# Mutating a minibinder against an Archaeoglobus PD-(D/E)XK endonuclease-like domain-containing protein

Target sequence: MKLSRLKRKHKRVISVGKIAEQFWCEMKVELKLLYDIKPSNALVRKGKRIHDEISGKASLPRPKNFIDWLGGQIYFTNLSIESFLKSGLGREVFLVTKVDGDGWRWYLSGSIDEIRKKGGRTQVVERKTRLREEVPENESHKVQGLLYHLMLDEARRQKVSRNVKRAYGVVERAAISKEFSQAVGMTERNVKAMLRTLDSKLPMIPELDEEVVVIYESQKTGERIGEVRFKAQREEIERILQFSREYWAGEREALKTRENWKCRFCEVRKYCL

Starting binder: MSYDFELTPEAMELGLRLYEAVRKGDVEAIKKLAEEAKKSKDSENLMKNFEFGLSFLLKKFYGIS

In silico complex, binder last:
Amino acid sequence: MKLSRLKRKHKRVISVGKIAEQFWCEMKVELKLLYDIKPSNALVRKGKRIHDEISGKASLPRPKNFIDWLGGQIYFTNLSIESFLKSGLGREVFLVTKVDGDGWRWYLSGSIDEIRKKGGRTQVVERKTRLREEVPENESHKVQGLLYHLMLDEARRQKVSRNVKRAYGVVERAAISKEFSQAVGMTERNVKAMLRTLDSKLPMIPELDEEVVVIYESQKTGERIGEVRFKAQREEIERILQFSREYWAGEREALKTRENWKCRFCEVRKYCL
Amino acid sequence: MSYDFELTPEAMELGLRLYEAVRKGDVEAIKKLAEEAKKSKDSENLMKNFEFGLSFLLKKFYGIS
Repeated sequence: MKLSRLKRKHKRVISVGKIAEQFWCEMKVELKLLYDIKPSNALVRKGKRIHDEISGKASLPRPKNFIDWLGGQIYFTNLSIESFLKSGLGREVFLVTKVDGDGWRWYLSGSIDEIRKKGGRTQVVERKTRLREEVPENESHKVQGLLYHLMLDEARRQKVSRNVKRAYGVVERAAISKEFSQAVGMTERNVKAMLRTLDSKLPMIPELDEEVVVIYESQKTGERIGEVRFKAQREEIERILQFSREYWAGEREALKTRENWKCRFCEVRKYCL
Repeated sequence: MSYDFELTPEAMELGLRLYEAVRKGDVEAIKKLAEEAKKSKDSENLMKNFEFGLSFLLKKFYGIS
């Protein structure tokens, strides 16, 4: 399959995680498009152990298609925004935000780990776990945080229902699977209603604090290692978006990281020439 | 068909606690949340929220389907 066709899907809508990964190694992003890279066996085994210990062999309701997944994302986002407005803390905030540049429009998608009230303002927080007990320098984490700040700030003045429709086509044409709907009582009508609720609640979010926080937590102990803070400056965010989009628009080739240590455990190393 | 998937104050609290427990892989915390949901006066709704949330979050954090 041609690389240009694989990239075309991302010219309309792109995940913040994929943009952030471009700032780790853009060649890795490209190779992951070309090759079907499976999740880590260790991570999947851990998830299966958790499931088995909690549910045994009991069947859990599972999303079967994109609209099932979207319904789940919007449900948790409604829960999280309501909790934030009521108590000052929300977690798992999925947004689709329109951004405009010179001659282009892009929809950014992503799930913000945490939003919290701080001094009458709204603060975006990302949480990362680490085996090493040090605060890293990680441009990819910075990019992710800055883009989530933009997304939430703009979402206060946009209609998420419209953005979802334009980014992913139409919810009214796609059906929630019958199995999933029967298991959780979710319907296309419910998803549309939840999106309209978000349209009314997102403007109620207080003005964003200028700083985004990335908190690092120990994988061993769960305790906080430290944090880094980044001031959300529109000019820097616009440069990030322009640079990222140049790749997806086909205006330049993928760039490989110059930091050789990143390649040591790279999951696509065998394809990277 | 009844609308069993209600966003009540109890369901919201359950969801936030479940999110953190699954993110960390804290099996004992997840088991405790399951028992709390089963013992609630609103157990039918809370158990549906727990099962949906657990399935969704396991896919999100660990890639299982």

Nothing here was measured in a lab: every structure and every mutation's effect is a computer prediction.

## F56Y

F56Y, in the binder's third helix, left predicted binding about the same. The phenylalanine had packed against target G72, Q73 and F76. Tyrosine kept those contacts, reached W69 and hydrogen-bonded to E92, while binder L16 lost target L79. The extra hydroxyl brought no net benefit, so F56 stayed.

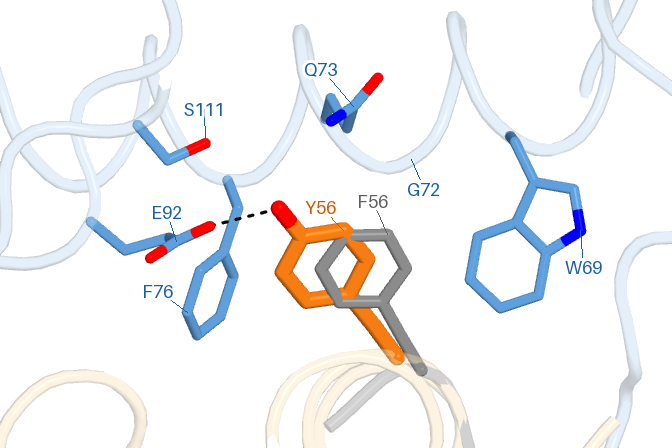
F56Y beside target W69, G72, Q73, F76 and E92, with the old side chain gray, the new one orange and target residues blue. Each close-up shows one of several predicted models, with close polar atoms joined by dashes; the discussion ignores those that don't recur across predictions.

## S65E

At the binder's C-terminus, S65E gave neither a predicted gain nor a loss. Serine had made a backbone hydrogen bond to target R62, whereas glutamate only grazed that arginine despite its opposite charge. Serine was retained.

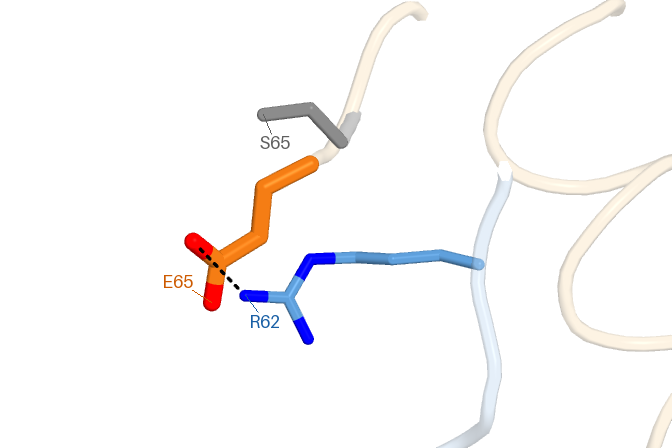
S65E and target R62.

## F61W

Predicted binding was essentially unchanged by F61W in helix 3. Phenylalanine had only brushed target L43, and tryptophan did little more, skimming L43 and E92. The larger ring apparently found little to grip and was not kept.

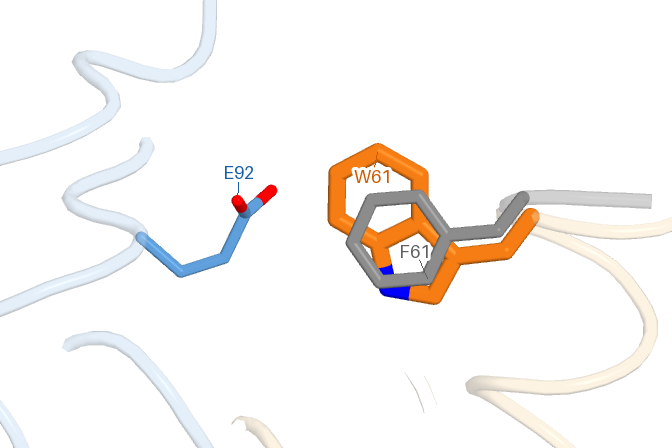
F61W and target E92.

## F5M and V27N

Together, F5M and V27N were predicted to be neutral. In the binder's N-terminal loop, methionine preserved F5's contacts with target Y75 and V184 but lost M186. In helix 2, asparagine lay against target I50 and E53 as valine had, adding a hydrogen bond to E53. The effects may have been small or may have cancelled, and neither mutation went forward.

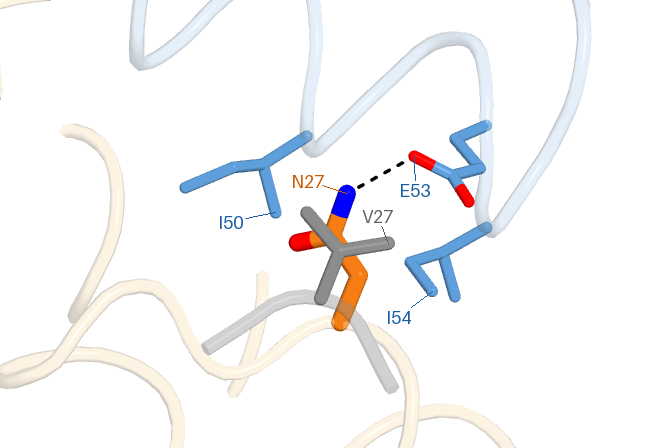
V27N with target I50, E53 and I54.

## Y62S

Y62S, near the end of helix 3, was predicted to destabilize the complex. Tyrosine had lain across target L43, K46, G47 and I50, where the glycine leaves room for a broad ring against the helix. Serine is probably too small to cover that surface. The mutant had no reliably modelled binding arrangement and was dropped.

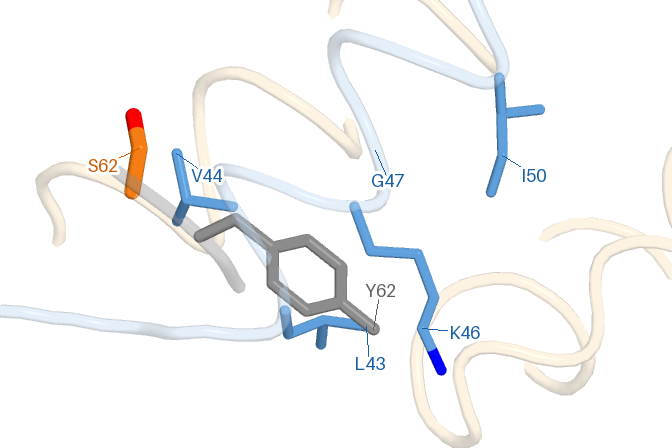
Y62S with target L43, V44, K46, G47 and I50.

## M12I and K59Y

Combining M12I and K59Y produced a predicted gain. In helix 1, isoleucine touched the same target residues as methionine, L79 and E82. In helix 3, lysine had hardly reached target P63, but tyrosine packed against both P63 and W69. Binder E51 meanwhile lost target L60.

Proline and tryptophan are good partners for an aromatic ring, which makes Y59 a plausible cause, although neither mutation was tested alone. This double mutant became the working design.

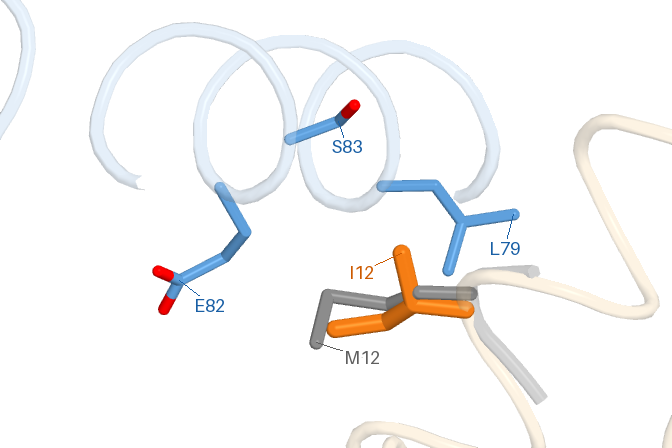
M12I with target L79, E82 and S83.

## E20Y

Predicted binding was weaker with E20Y in helix 1. Glutamate had formed a salt bridge with target R91. Tyrosine rested against that arginine but could not pair with its charge, which may explain the loss. Binder F5 also slipped off target V184. The working design kept E20.

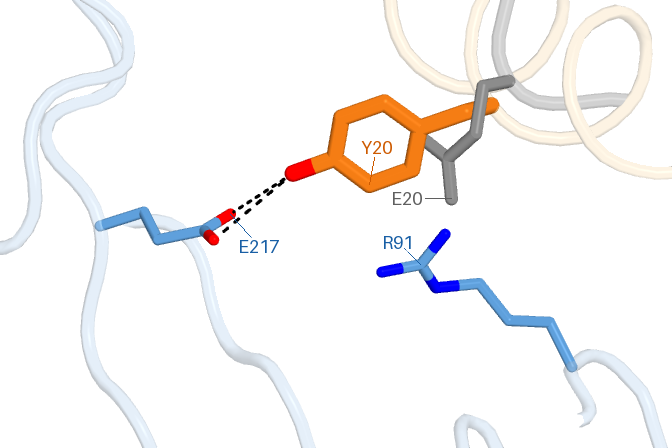
E20Y with target R91 and E217.

## L7A

L7A, in the N-terminal loop, was predicted to impair binding. Leucine had packed against target Y75 and L79, while alanine scarcely reached L79, and binder I12 lost L79 too. Shortening the side chain seemingly loosened a small hydrophobic cluster, so leucine stayed.

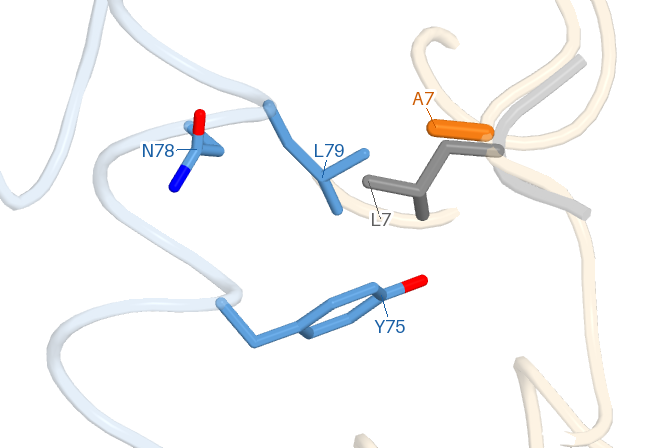
L7A with target Y75, N78 and L79.

## F52E

A predicted loss followed F52E in helix 3. The phenylalanine had sat among target G72, Y75, F180, V184 and M186, a largely nonpolar pocket. Glutamate would remove the ring and bring in a charge that is costly to bury, a likely reason the complex could no longer be modelled with confidence. The mutant was discarded.

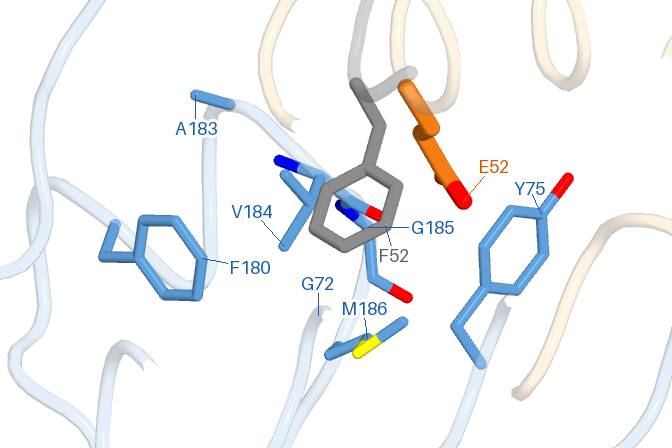
F52E with target G72, Y75, F180, V184 and M186.

## F56L

F56L was predicted to destabilize the complex. In the working design, this helix 3 phenylalanine contacted target W69, G72, Q73 and F76. Leucine held G72 and F76 and picked up P63, but lost W69 and Q73. Since tyrosine had been tolerated, the site seemed to prefer an aromatic ring to a smaller hydrophobic group. F56 remained.

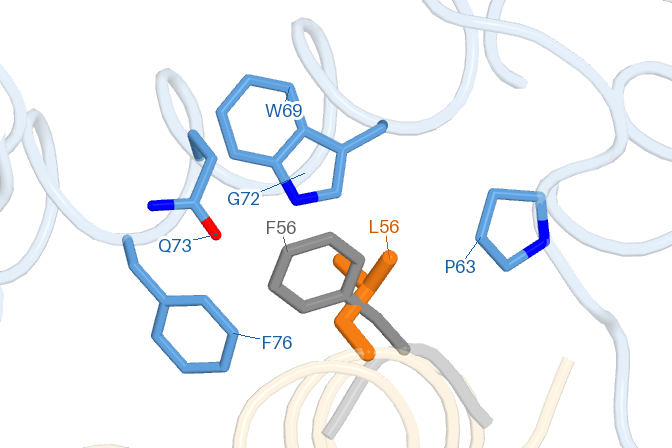
F56L with target P63, W69, G72, Q73 and F76.

## I12W

I12W in helix 1 made predicted binding weaker and was set aside. Both residues packed against target L79 and E82, so the contacts did not explain the result. Tryptophan may have been too bulky for a spot that had accepted methionine and isoleucine.

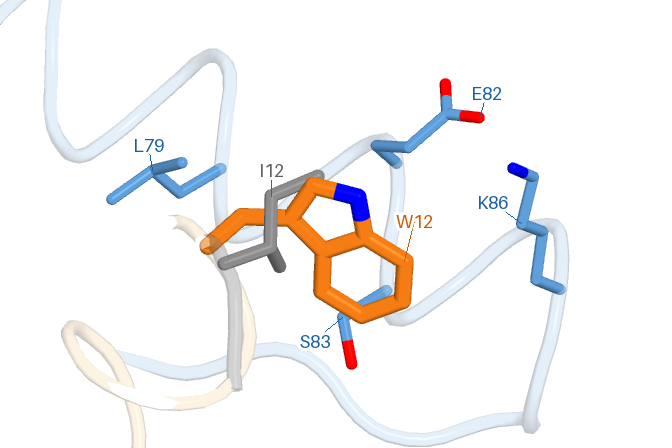
I12W with target L79, E82, S83 and K86.

## M1F and Y59W

Pairing M1F with Y59W had no clear predicted effect. The N-terminal methionine had no stable partner, and phenylalanine merely grazed target N190. In helix 3, tryptophan met target P63 and W69 just as tyrosine had, suggesting that either ring could serve. The working design was unchanged.

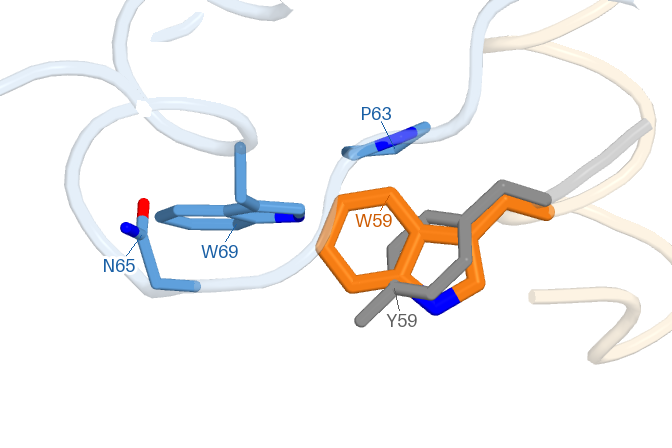
Y59W with target P63, N65 and W69.

## S2V

S2V, in the N-terminal loop, was predicted to make little difference. Serine had only brushed target N190, and valine made no lasting contact, so there was probably little at stake. It was not adopted.

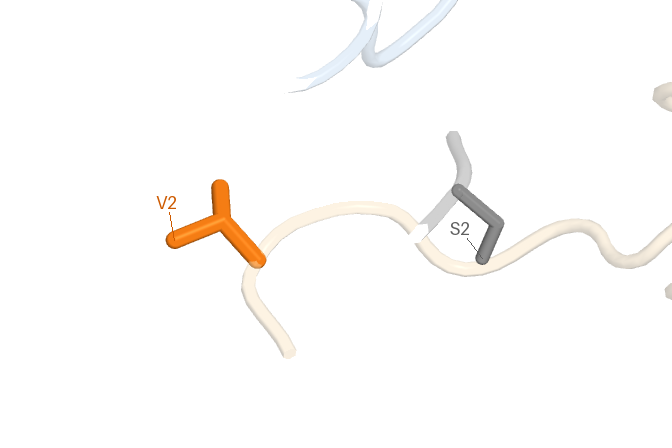
S2V, with the old binder overlaid on the new pose and no target residue near enough to draw.

## Y19R

Y19R in helix 1 brought a large predicted gain. Tyrosine had packed against target E92 and hydrogen-bonded to it. Arginine still packed there, but also lay against target F76 and hydrogen-bonded to S80 and the backbone of R91. Its long stem and hydrogen-bond-donating tip appeared to suit this mixed surface.

Nearby contacts shifted as well. Binder R23 gained a salt bridge to target E92, binder K60 stopped packing against E92, and binder E20 lost its bridge to target R91. The mutant became the working design.

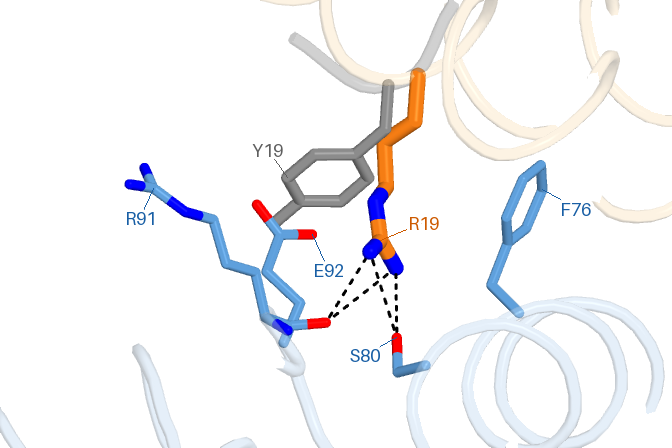
Y19R with target F76, S80, R91 and E92.

## S55E

With S55E in helix 3, predicted binding held steady. Serine had touched target P61 and hydrogen-bonded to its backbone. Glutamate kept the packing but traded that bond for one to target H51 and a salt bridge to target K57. Elsewhere, binder Y59 gained target R62, but binder L54 lost target L60 and binder I64 lost target G47 and K48. The exchanges may have balanced out, and serine stayed.

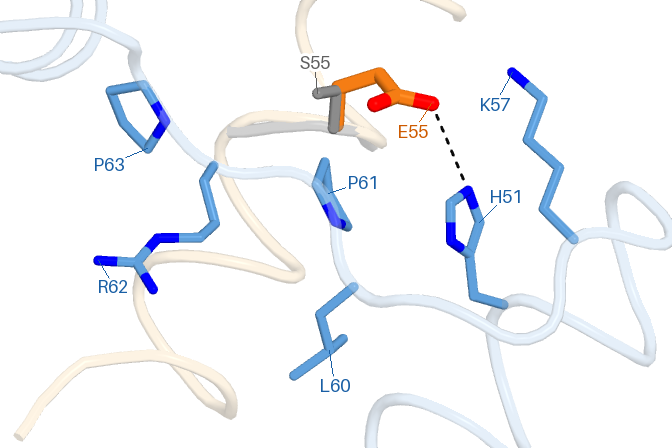
S55E with target H51, K57, L60 and P61.

## L57F and S65P

L57F and S65P together were predicted to impair binding. In helix 3, phenylalanine kept leucine's contact with target F76 and added E92. The terminal proline made a backbone hydrogen bond to target R62, which serine by then only skimmed.

Binder I12 and L16 also gained contacts, but binder R19 lost target F76 and both its hydrogen bonds. The larger ring may have crowded the arginine out, though the two mutations were not tested separately. Neither was kept.

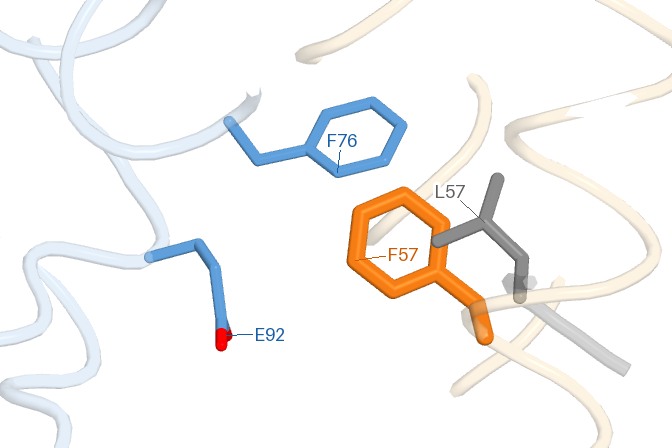
L57F with target F76 and E92.

## S2T

Predicted binding hardly moved with S2T. Like valine before it, threonine found no steady partner in place of serine's faint contact with target N190. This end of the binder seemed to contribute little, and S2 remained.

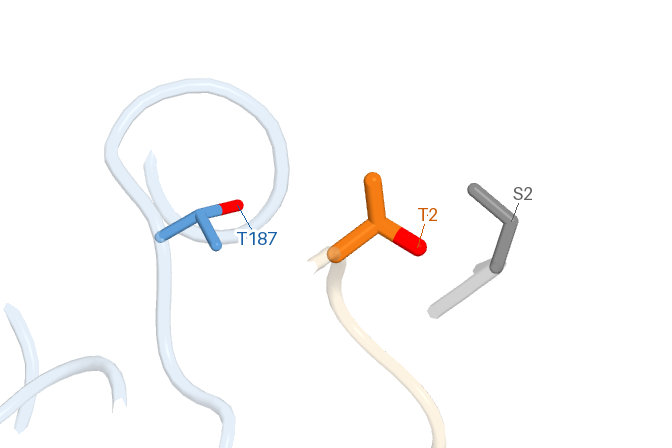
S2T near target T187, with the old binder overlaid on the new pose.

## E51V

E51V in helix 3 was predicted to improve binding. In the working design, glutamate had no stable target contact, whereas valine packed against target P61. Binder F5 also gained target N190, and binder S55 gained target F180. A compact nonpolar group probably suited the proline better than an unpaired charge did. The mutation was carried forward.

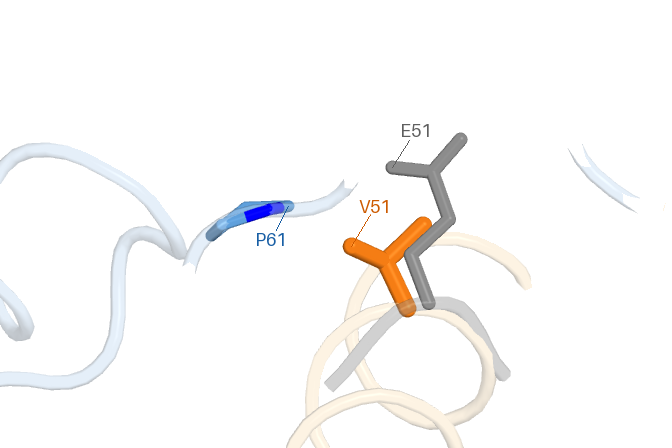
E51V and target P61.

## The final design

The best design carried M12I, Y19R, E51V and K59Y. Its interface was confidently modelled, and its predicted binding was far stronger than the starting binder's.

Final binder: MSYDFELTPEAIELGLRLREAVRKGDVEAIKKLAEEAKKSKDSENLMKNFVFGLSFLLYKFYGIS

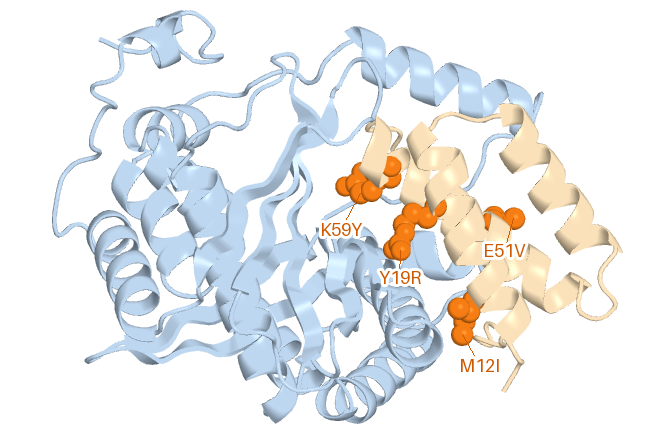
The final complex, with the target pale blue, the binder pale orange and side chains that differ from the start as orange spheres.

## What this target wants from a binder

The predictions favor an aromatic-rich third helix: F52 in the pocket around target Y75, F180 and V184, phenylalanine or tyrosine at 56 against target G72 and F76, and Y62 over target G47 and I50. A ring at 59 beside target P63 and W69 also looks useful, though it arrived with M12I.

They also favor valine at 51 against target P61, and L7 with a medium-sized hydrophobic residue at 12 around target L79. The largest predicted gain came from arginine at 19, reaching target F76, S80 and the R91 backbone, with binder R23 pairing with target E92.

The models argue against shrinking binder residues 7, 56 or 62, putting a charge at 52, or placing tryptophan at 12 or tyrosine at 20. Bulk at 57 deserves caution because it may displace R19. Mutations at the chain ends offered no predicted benefit, and extra polar bonds at 55 or 56 brought none when contacts were lost elsewhere.